The target is a PilT domain-containing protein from candidate division WS6 bacterium 34_10, possibly just one domain of it.

Target sequence: MNTVYLDTNIFMNILTDRNLKSISIDEIKPFLETSSVYMSTLSVHIAYYVLKIKPNSDIDRKVRDFLSLINLVDLDASIINKALKSYITDFEDTLQYYSAISEQCEYILTRDIKDFEKLKRNIPSEIEIAMDLKTIN

The binder was a 113-residue nanobody, starting from: DVQLQASGGGSVQAGGSLRLSCVASQNISVFNNMGWYRQVPGSQRERVALIKGDNSKEAGSVEGRFTISRDNAKNSIYLQMNNLKPEDSAVYYCRANLGTAYWGQGTQVTVSS

Predicted complex (target, then binder):
Amino acid sequence: MNTVYLDTNIFMNILTDRNLKSISIDEIKPFLETSSVYMSTLSVHIAYYVLKIKPNSDIDRKVRDFLSLINLVDLDASIINKALKSYITDFEDTLQYYSAISEQCEYILTRDIKDFEKLKRNIPSEIEIAMDLKTIN
Amino acid sequence: DVQLQASGGGSVQAGGSLRLSCVASQNISVFNNMGWYRQVPGSQRERVALIKGDNSKEAGSVEGRFTISRDNAKNSIYLQMNNLKPEDSAVYYCRANLGTAYWGQGTQVTVSS
């Protein structure tokens, strides 16, 4: 059983089906059932705000179904304070990186390999940055 | 609101064994995963073991010595701790995830050389 932090961008692409080169719901759903997958509560806020999700819409149901399969990481003051003290420009990715550390995740799943590898150089950890599910399987 | 009650800690000599228990206030089959963590004063909590369905994983520092298990009928998870070492001394917490994390109050484990 692997422990994996899911980048907000992967989540958003799953919800919208707009990026054919990103991981689809059909690809990730079996993985979610056999792995411990984590995502920030920030990602849920971003999804509802950006996509203007209304109660009982098709996408609202899709989000609720997806959340039943993952573990949310609370975006708390400790994570925010660590990100602020880092002075790293990409604040959102820094919050996600510290969230993955707080849950001791083995992997961060993202399409933004360069951005997270840069974070890893500045904030060392044992976390591996993965672009696809087969790297984790 | 989910409540978790951890128990089974105590004092033991190195090489000894303990079994920790964690009872949940509701059916544990609804949780995404459950686990055991430990904390020494001044340090962050360290994940010791996770269980999700029939799958489990123990941390490398305790692999082969500790085993997580669950009993759905008793709404409980357990941590069997064998060949205990002084460095295993800590407060042990159980955790349950149902979208968000719920923590037990902790149980002290003290291993003397």

The site spanned the target's N-terminal M1, the stretch from L32 to Y38, a helix end and strand from L67 to L72, and a polar patch at E103, Q104 and E106. Numbering is sequential along each chain and follows no antibody scheme. All structures and binding effects here are computed estimates that experiments would have to confirm.

## Mutant 1: R95K

R95, in the nanobody's CDR3, formed a salt bridge with target E103. R95K was expected to strengthen the complex and was kept. Lysine preserved the bridge, while binder K52 gained packing against target E33 and S35. The smaller cation may have let the neighbouring loop settle better.

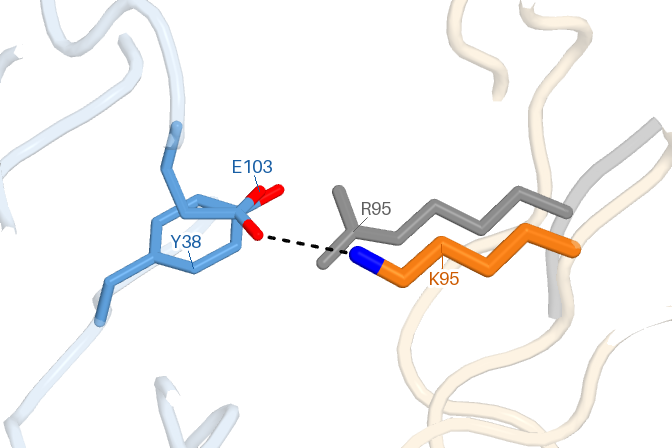
R95K near target Y38 and E103, with the old side chain gray, the new one orange and target residues blue. Throughout, dashed lines are the polar contacts of just the one model drawn; some don't hold up in repeat predictions, and the text doesn't count them.

## Mutant 2: G99E

G99 in CDR3 shared a backbone-to-backbone hydrogen bond with target L72. G99E was predicted to improve on the best design so far and was carried forward. Yet glutamate only grazed L72, and although binder K57 gained packing against target E106, the contacts did not readily explain the gain.

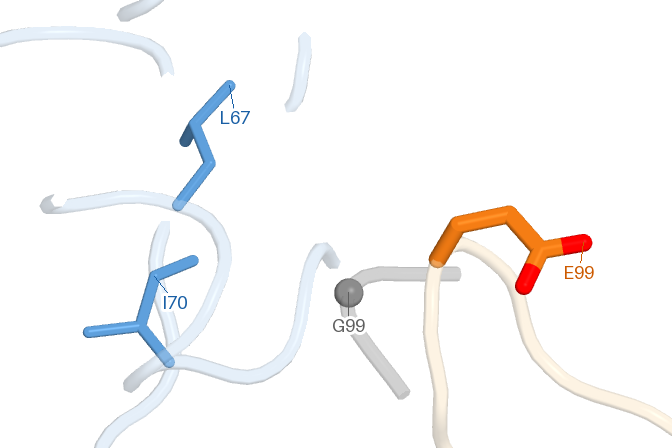
G99E beside target L67 and I70.

## Mutant 3: N32K and S56H

N32 in CDR1 hydrogen-bonded to the backbone of target I70, while S56 in CDR2 hardly reached target M1. For N32K with S56H, predicted binding was much lower. The lysine bonded to the target's L67 and I70 backbones and the histidine stayed peripheral, but the nanobody shifted, losing some CDR2 packing. Neither mutation could be blamed individually.

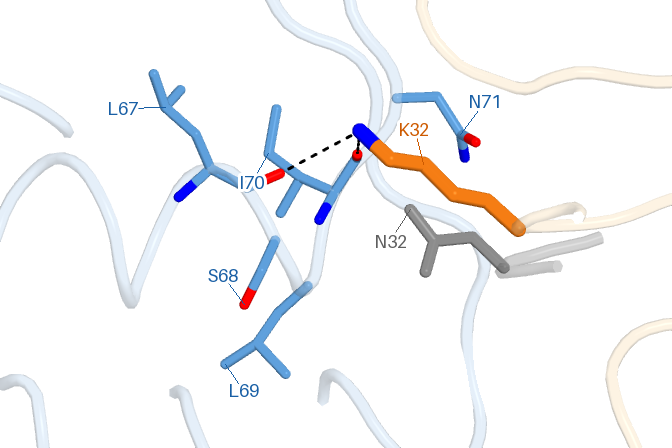
N32K along target L67 to N71.

## Mutant 4: N97D

N97 in CDR3 rested against target N71. With N97D, the binder was expected to bind far less avidly than the best design so far. No reliable binding arrangement emerged. Since aspartate is nearly the same size as asparagine, the added charge or lost hydrogen-bond donor was probably responsible.

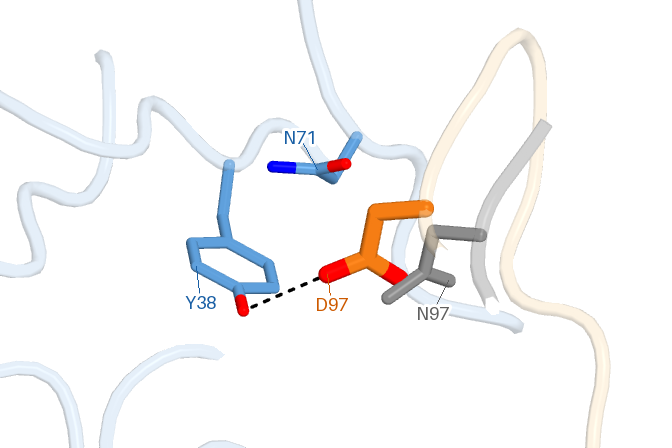
N97D near target Y38 and N71.

## Mutant 5: N33F and K57Y

N33 in CDR1 hydrogen-bonded to target S36 and Y38; K57 in CDR2 contacted target M1 and formed a salt bridge with E106. Affinity with N33F and K57Y was estimated to be far lower. The nanobody could not be placed with confidence, perhaps because bulky rings had replaced two polar anchors.

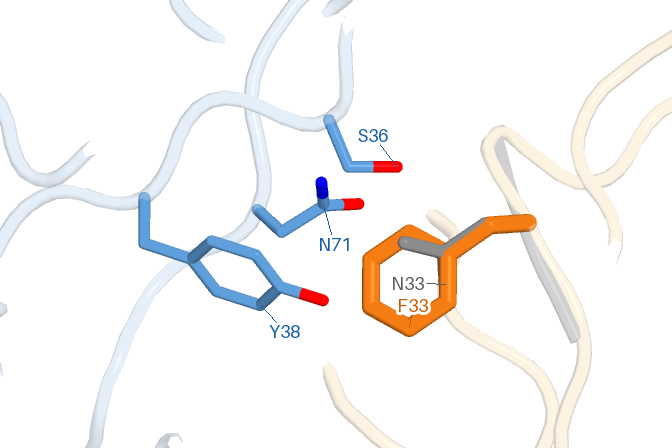
N33F, overlaid on the earlier design's pose, with target S36, Y38 and N71.

## Mutant 6: N97H

N97H put a ring in place of the binder amide lying against target N71. It was expected to weaken the complex. Histidine touched both Y38 and N71 on the target, but binder K57 lost its hydrogen bond to target M1, suggesting that the extra bulk carried a cost elsewhere.

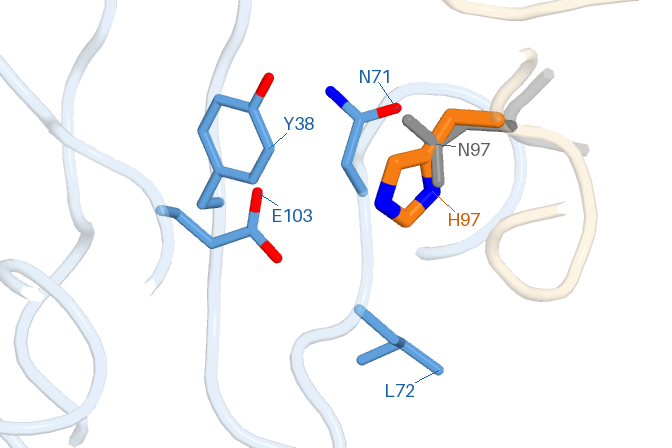
N97H among target Y38, N71, L72 and E103.

## Mutant 7: N33D and N97D

N33D and N97D made acids of the binder asparagines that met target S36, Y38 and N71. The prediction was a large regression from the best design so far. Binder D33 bonded to target S36 and N71, leaving Y38, and binder D97 still lay against N71. N97D had already fared badly alone, so N33D's share was unclear.

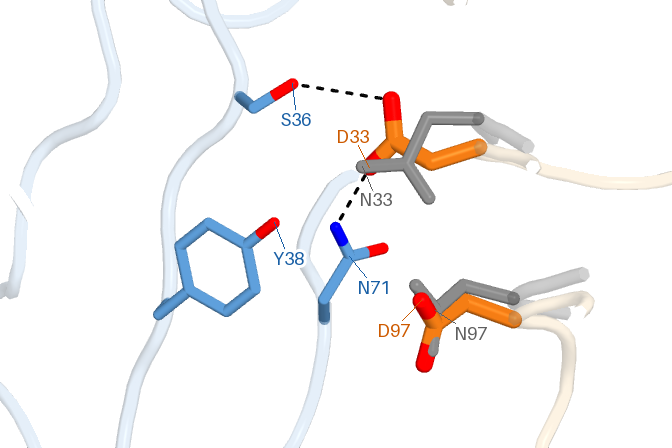
N33D and N97D facing target S36, Y38 and N71.

## Mutant 8: N32D and E99M

Binder N32 bonded to the backbone of target I70, and binder E99 merely brushed target L72. For N32D with E99M, predicted binding was higher, and both joined R95K in the best design so far. The aspartate hydrogen-bonded to target S36 and N71. Methionine nestled against target L67 and L72 and restored the backbone bond to L72. A flexible hydrophobic chain plausibly suited those leucines, though either mutation could have driven the gain.

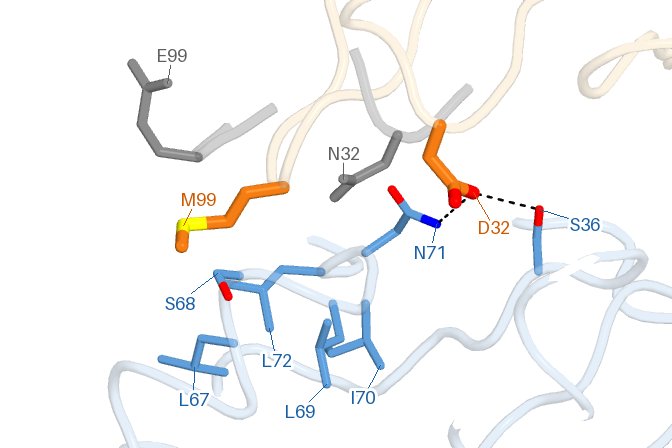
N32D and E99M with target S36 and L67 to L72.

## Mutant 9: N33T and N55Y

Binder N33 bonded to target S36 and Y38, while N55 in CDR2 leaned on target M1. With N33T and N55Y, the binder was expected to bind far less avidly. Tyrosine added contact with target T34, but threonine scarcely reached S36 or Y38. Those lost hydrogen bonds may have mattered, although the mutations were not separated.

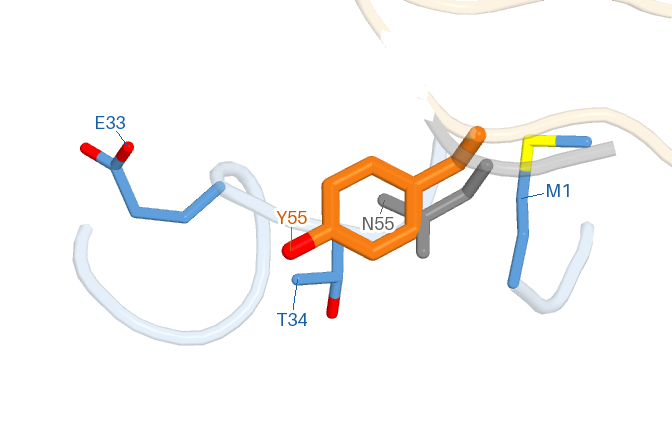
N55Y near target M1, E33 and T34.

## Mutant 10: K95L

Binder K95 paired with target E103. The K95L mutant's affinity was estimated to be far below that of the best design so far. It gave no dependable pose. Leucine cannot form the salt bridge that both arginine and lysine made, so positive charge was probably important here.

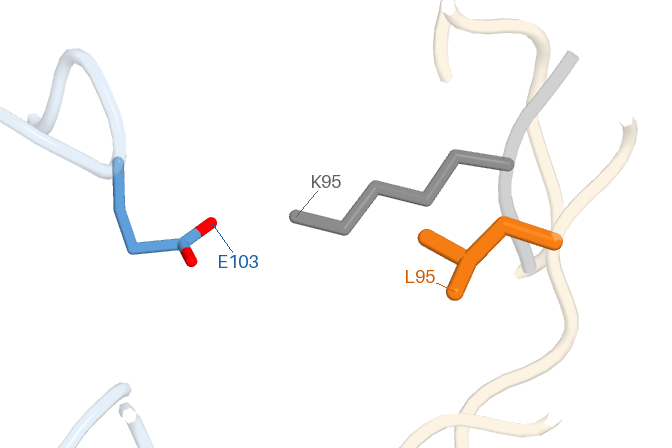
K95L opposite target E103.

## Mutant 11: K52R

K52 in CDR2 bonded to the backbone of target L32 and lay against T34 and S35. K52R was expected to weaken the complex. Arginine nevertheless added hydrogen bonds to target E33, S35 and S36, while binder R45 lost its bond to target Q104. The new bonds may not have repaid the cost of stripping water from those polar groups.

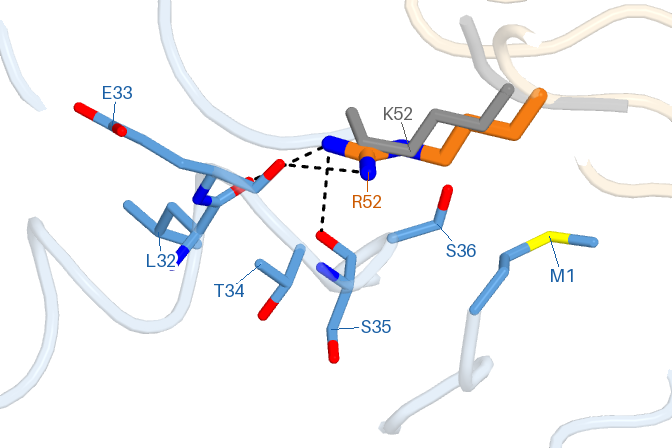
K52R beside target M1 and L32 to S36.

## Mutant 12: N97T

Binder N97 now only skimmed target Y38 and N71. N97T was predicted to be a step back from the best design so far. Threonine packed against N71, and binder M99 gained a backbone bond to that same target residue, so the contacts left the decline unexplained.

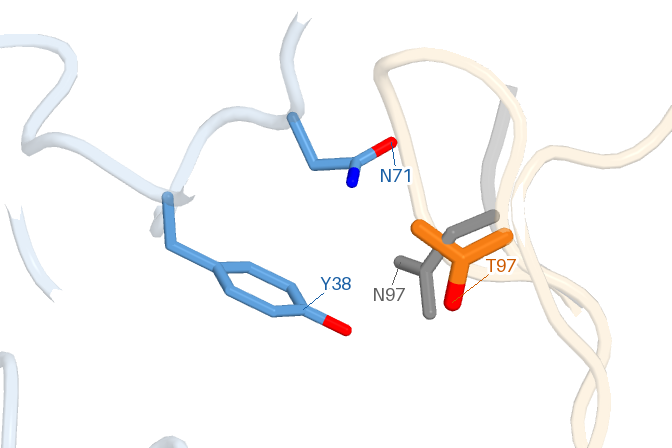
N97T next to target Y38 and N71.

## Mutant 13: S56A

Binder S56 sat at the fringe of the interface, near target M1. For S56A, predicted binding was about steady, and the mutation was not kept. Alanine made equally little contact, suggesting that the hydroxyl contributed little.

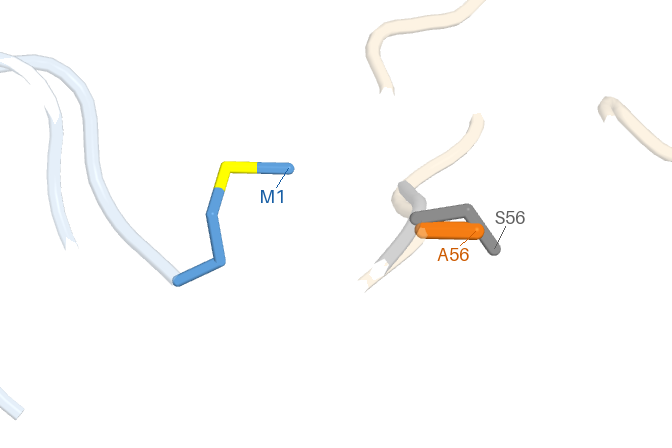
S56A near target M1.

## Mutant 14: L50Q and L98F

L50 in CDR2 packed against target M1, and L98 in CDR3 grazed target N71. With L50Q and L98F, the binder was expected to bind much less avidly. Glutamine added hydrogen bonds to target T3 and S36, phenylalanine found no lasting partner, and binder D32 lost its hold on target S36 and N71. Competition for S36 was one possible cause, though neither mutation was tried alone.

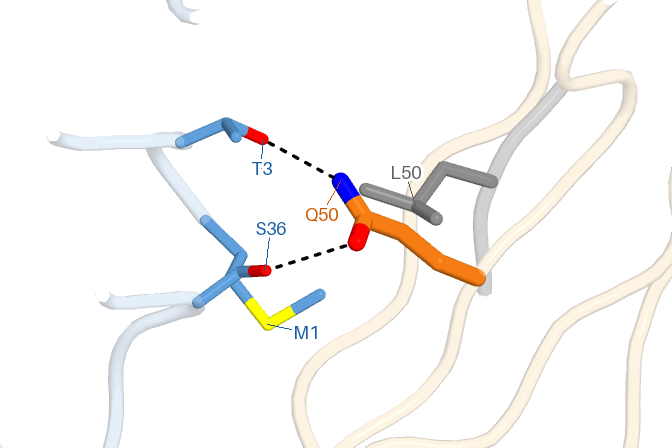
L50Q with target M1, T3 and S36.

## Mutant 15: N33F

N33F, this time alone, removed the binder amide that bonded to target S36 and Y38. Affinity was estimated to be far lower than that of the best design so far. No convincing pose was found, probably because the ring was too bulky and could make neither hydrogen bond.

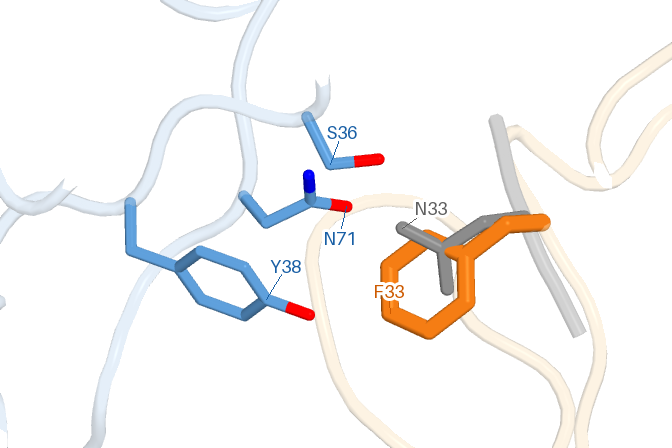
N33F by target S36, Y38 and N71.

## Mutant 16: N33Q and N55H

N33Q lengthened the binder side chain bonded to target S36 and Y38, and N55H replaced one resting on target M1. Together they were expected to weaken the complex greatly. Both kept their partners and glutamine also reached target N71, but binder D32 lost its bond to S36. The longer amide may have crowded its neighbour, though histidine could also have contributed.

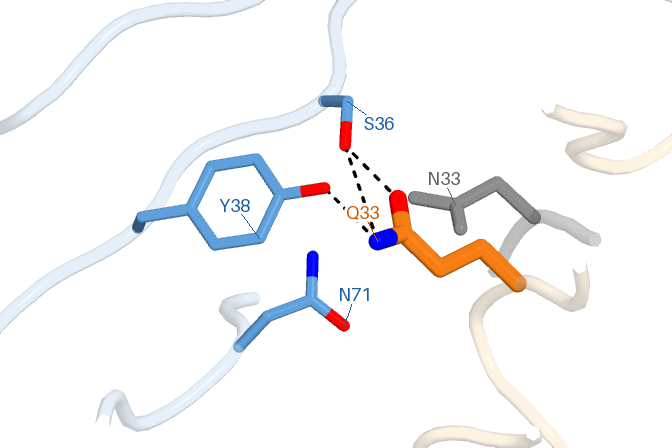
N33Q amid target S36, Y38 and N71.

## Mutant 17: N33D

N33D alone placed a charge on the binder residue bonded to target S36 and Y38. It was predicted to fall behind the best design so far. Aspartate kept both partners, but binder D32 lost its bond to target S36, and binder K57 its bond to target M1. The adjacent aspartates may have repelled each other.

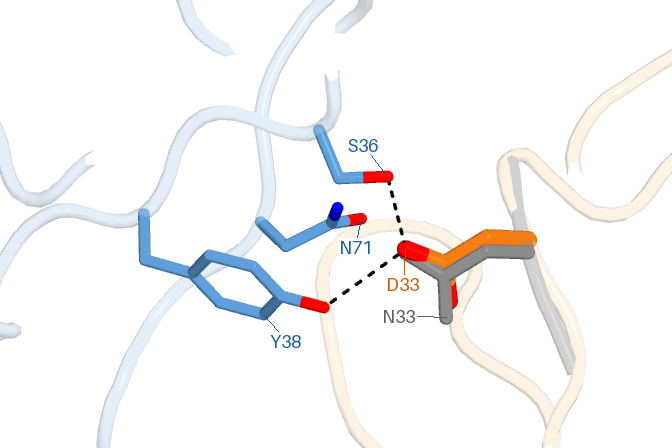
N33D with target S36, Y38 and N71.

## What this target wants from a binder

The best design overall was mutant 8, carrying N32D, R95K and G99M (by way of glutamate). It was predicted to bind far better than the starting nanobody, with a confidently modelled interface.

Final sequence: DVQLQASGGGSVQAGGSLRLSCVASQNISVFDNMGWYRQVPGSQRERVALIKGDNSKEAGSVEGRFTISRDNAKNSIYLQMNNLKPEDSAVYYCKANLMTAYWGQGTQVTVSS

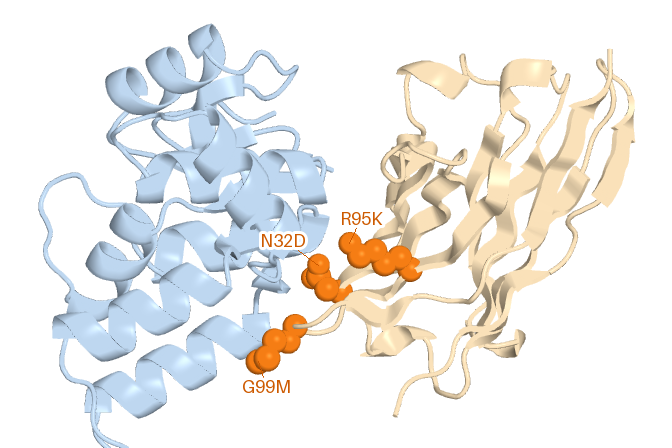
The final complex, with the target pale blue, the binder pale orange and side chains that differ from the start as orange spheres.

The predictions favored a positive charge at binder position 95, preferably lysine, facing target E103, and asparagine at binder position 33, bridging target S36 and Y38. They also favored, as a pair, binder D32 against target S36 and N71 and a hydrophobic M99 against target L67 and L72. Around these, binder L50, K52, N55 and K57 covered the target's M1, L32 to S35 and E106, while framework R45 and R47 held target Q104.

The predictions argued against removing the charge at binder position 95, enlarging K52 to arginine, or replacing N33 or N97, whereas position 56 tolerated alanine. Extra contacts often accompanied weaker predicted binding, so the modelled site seemed to prefer compact polar side chains that left their neighbours' bonds intact.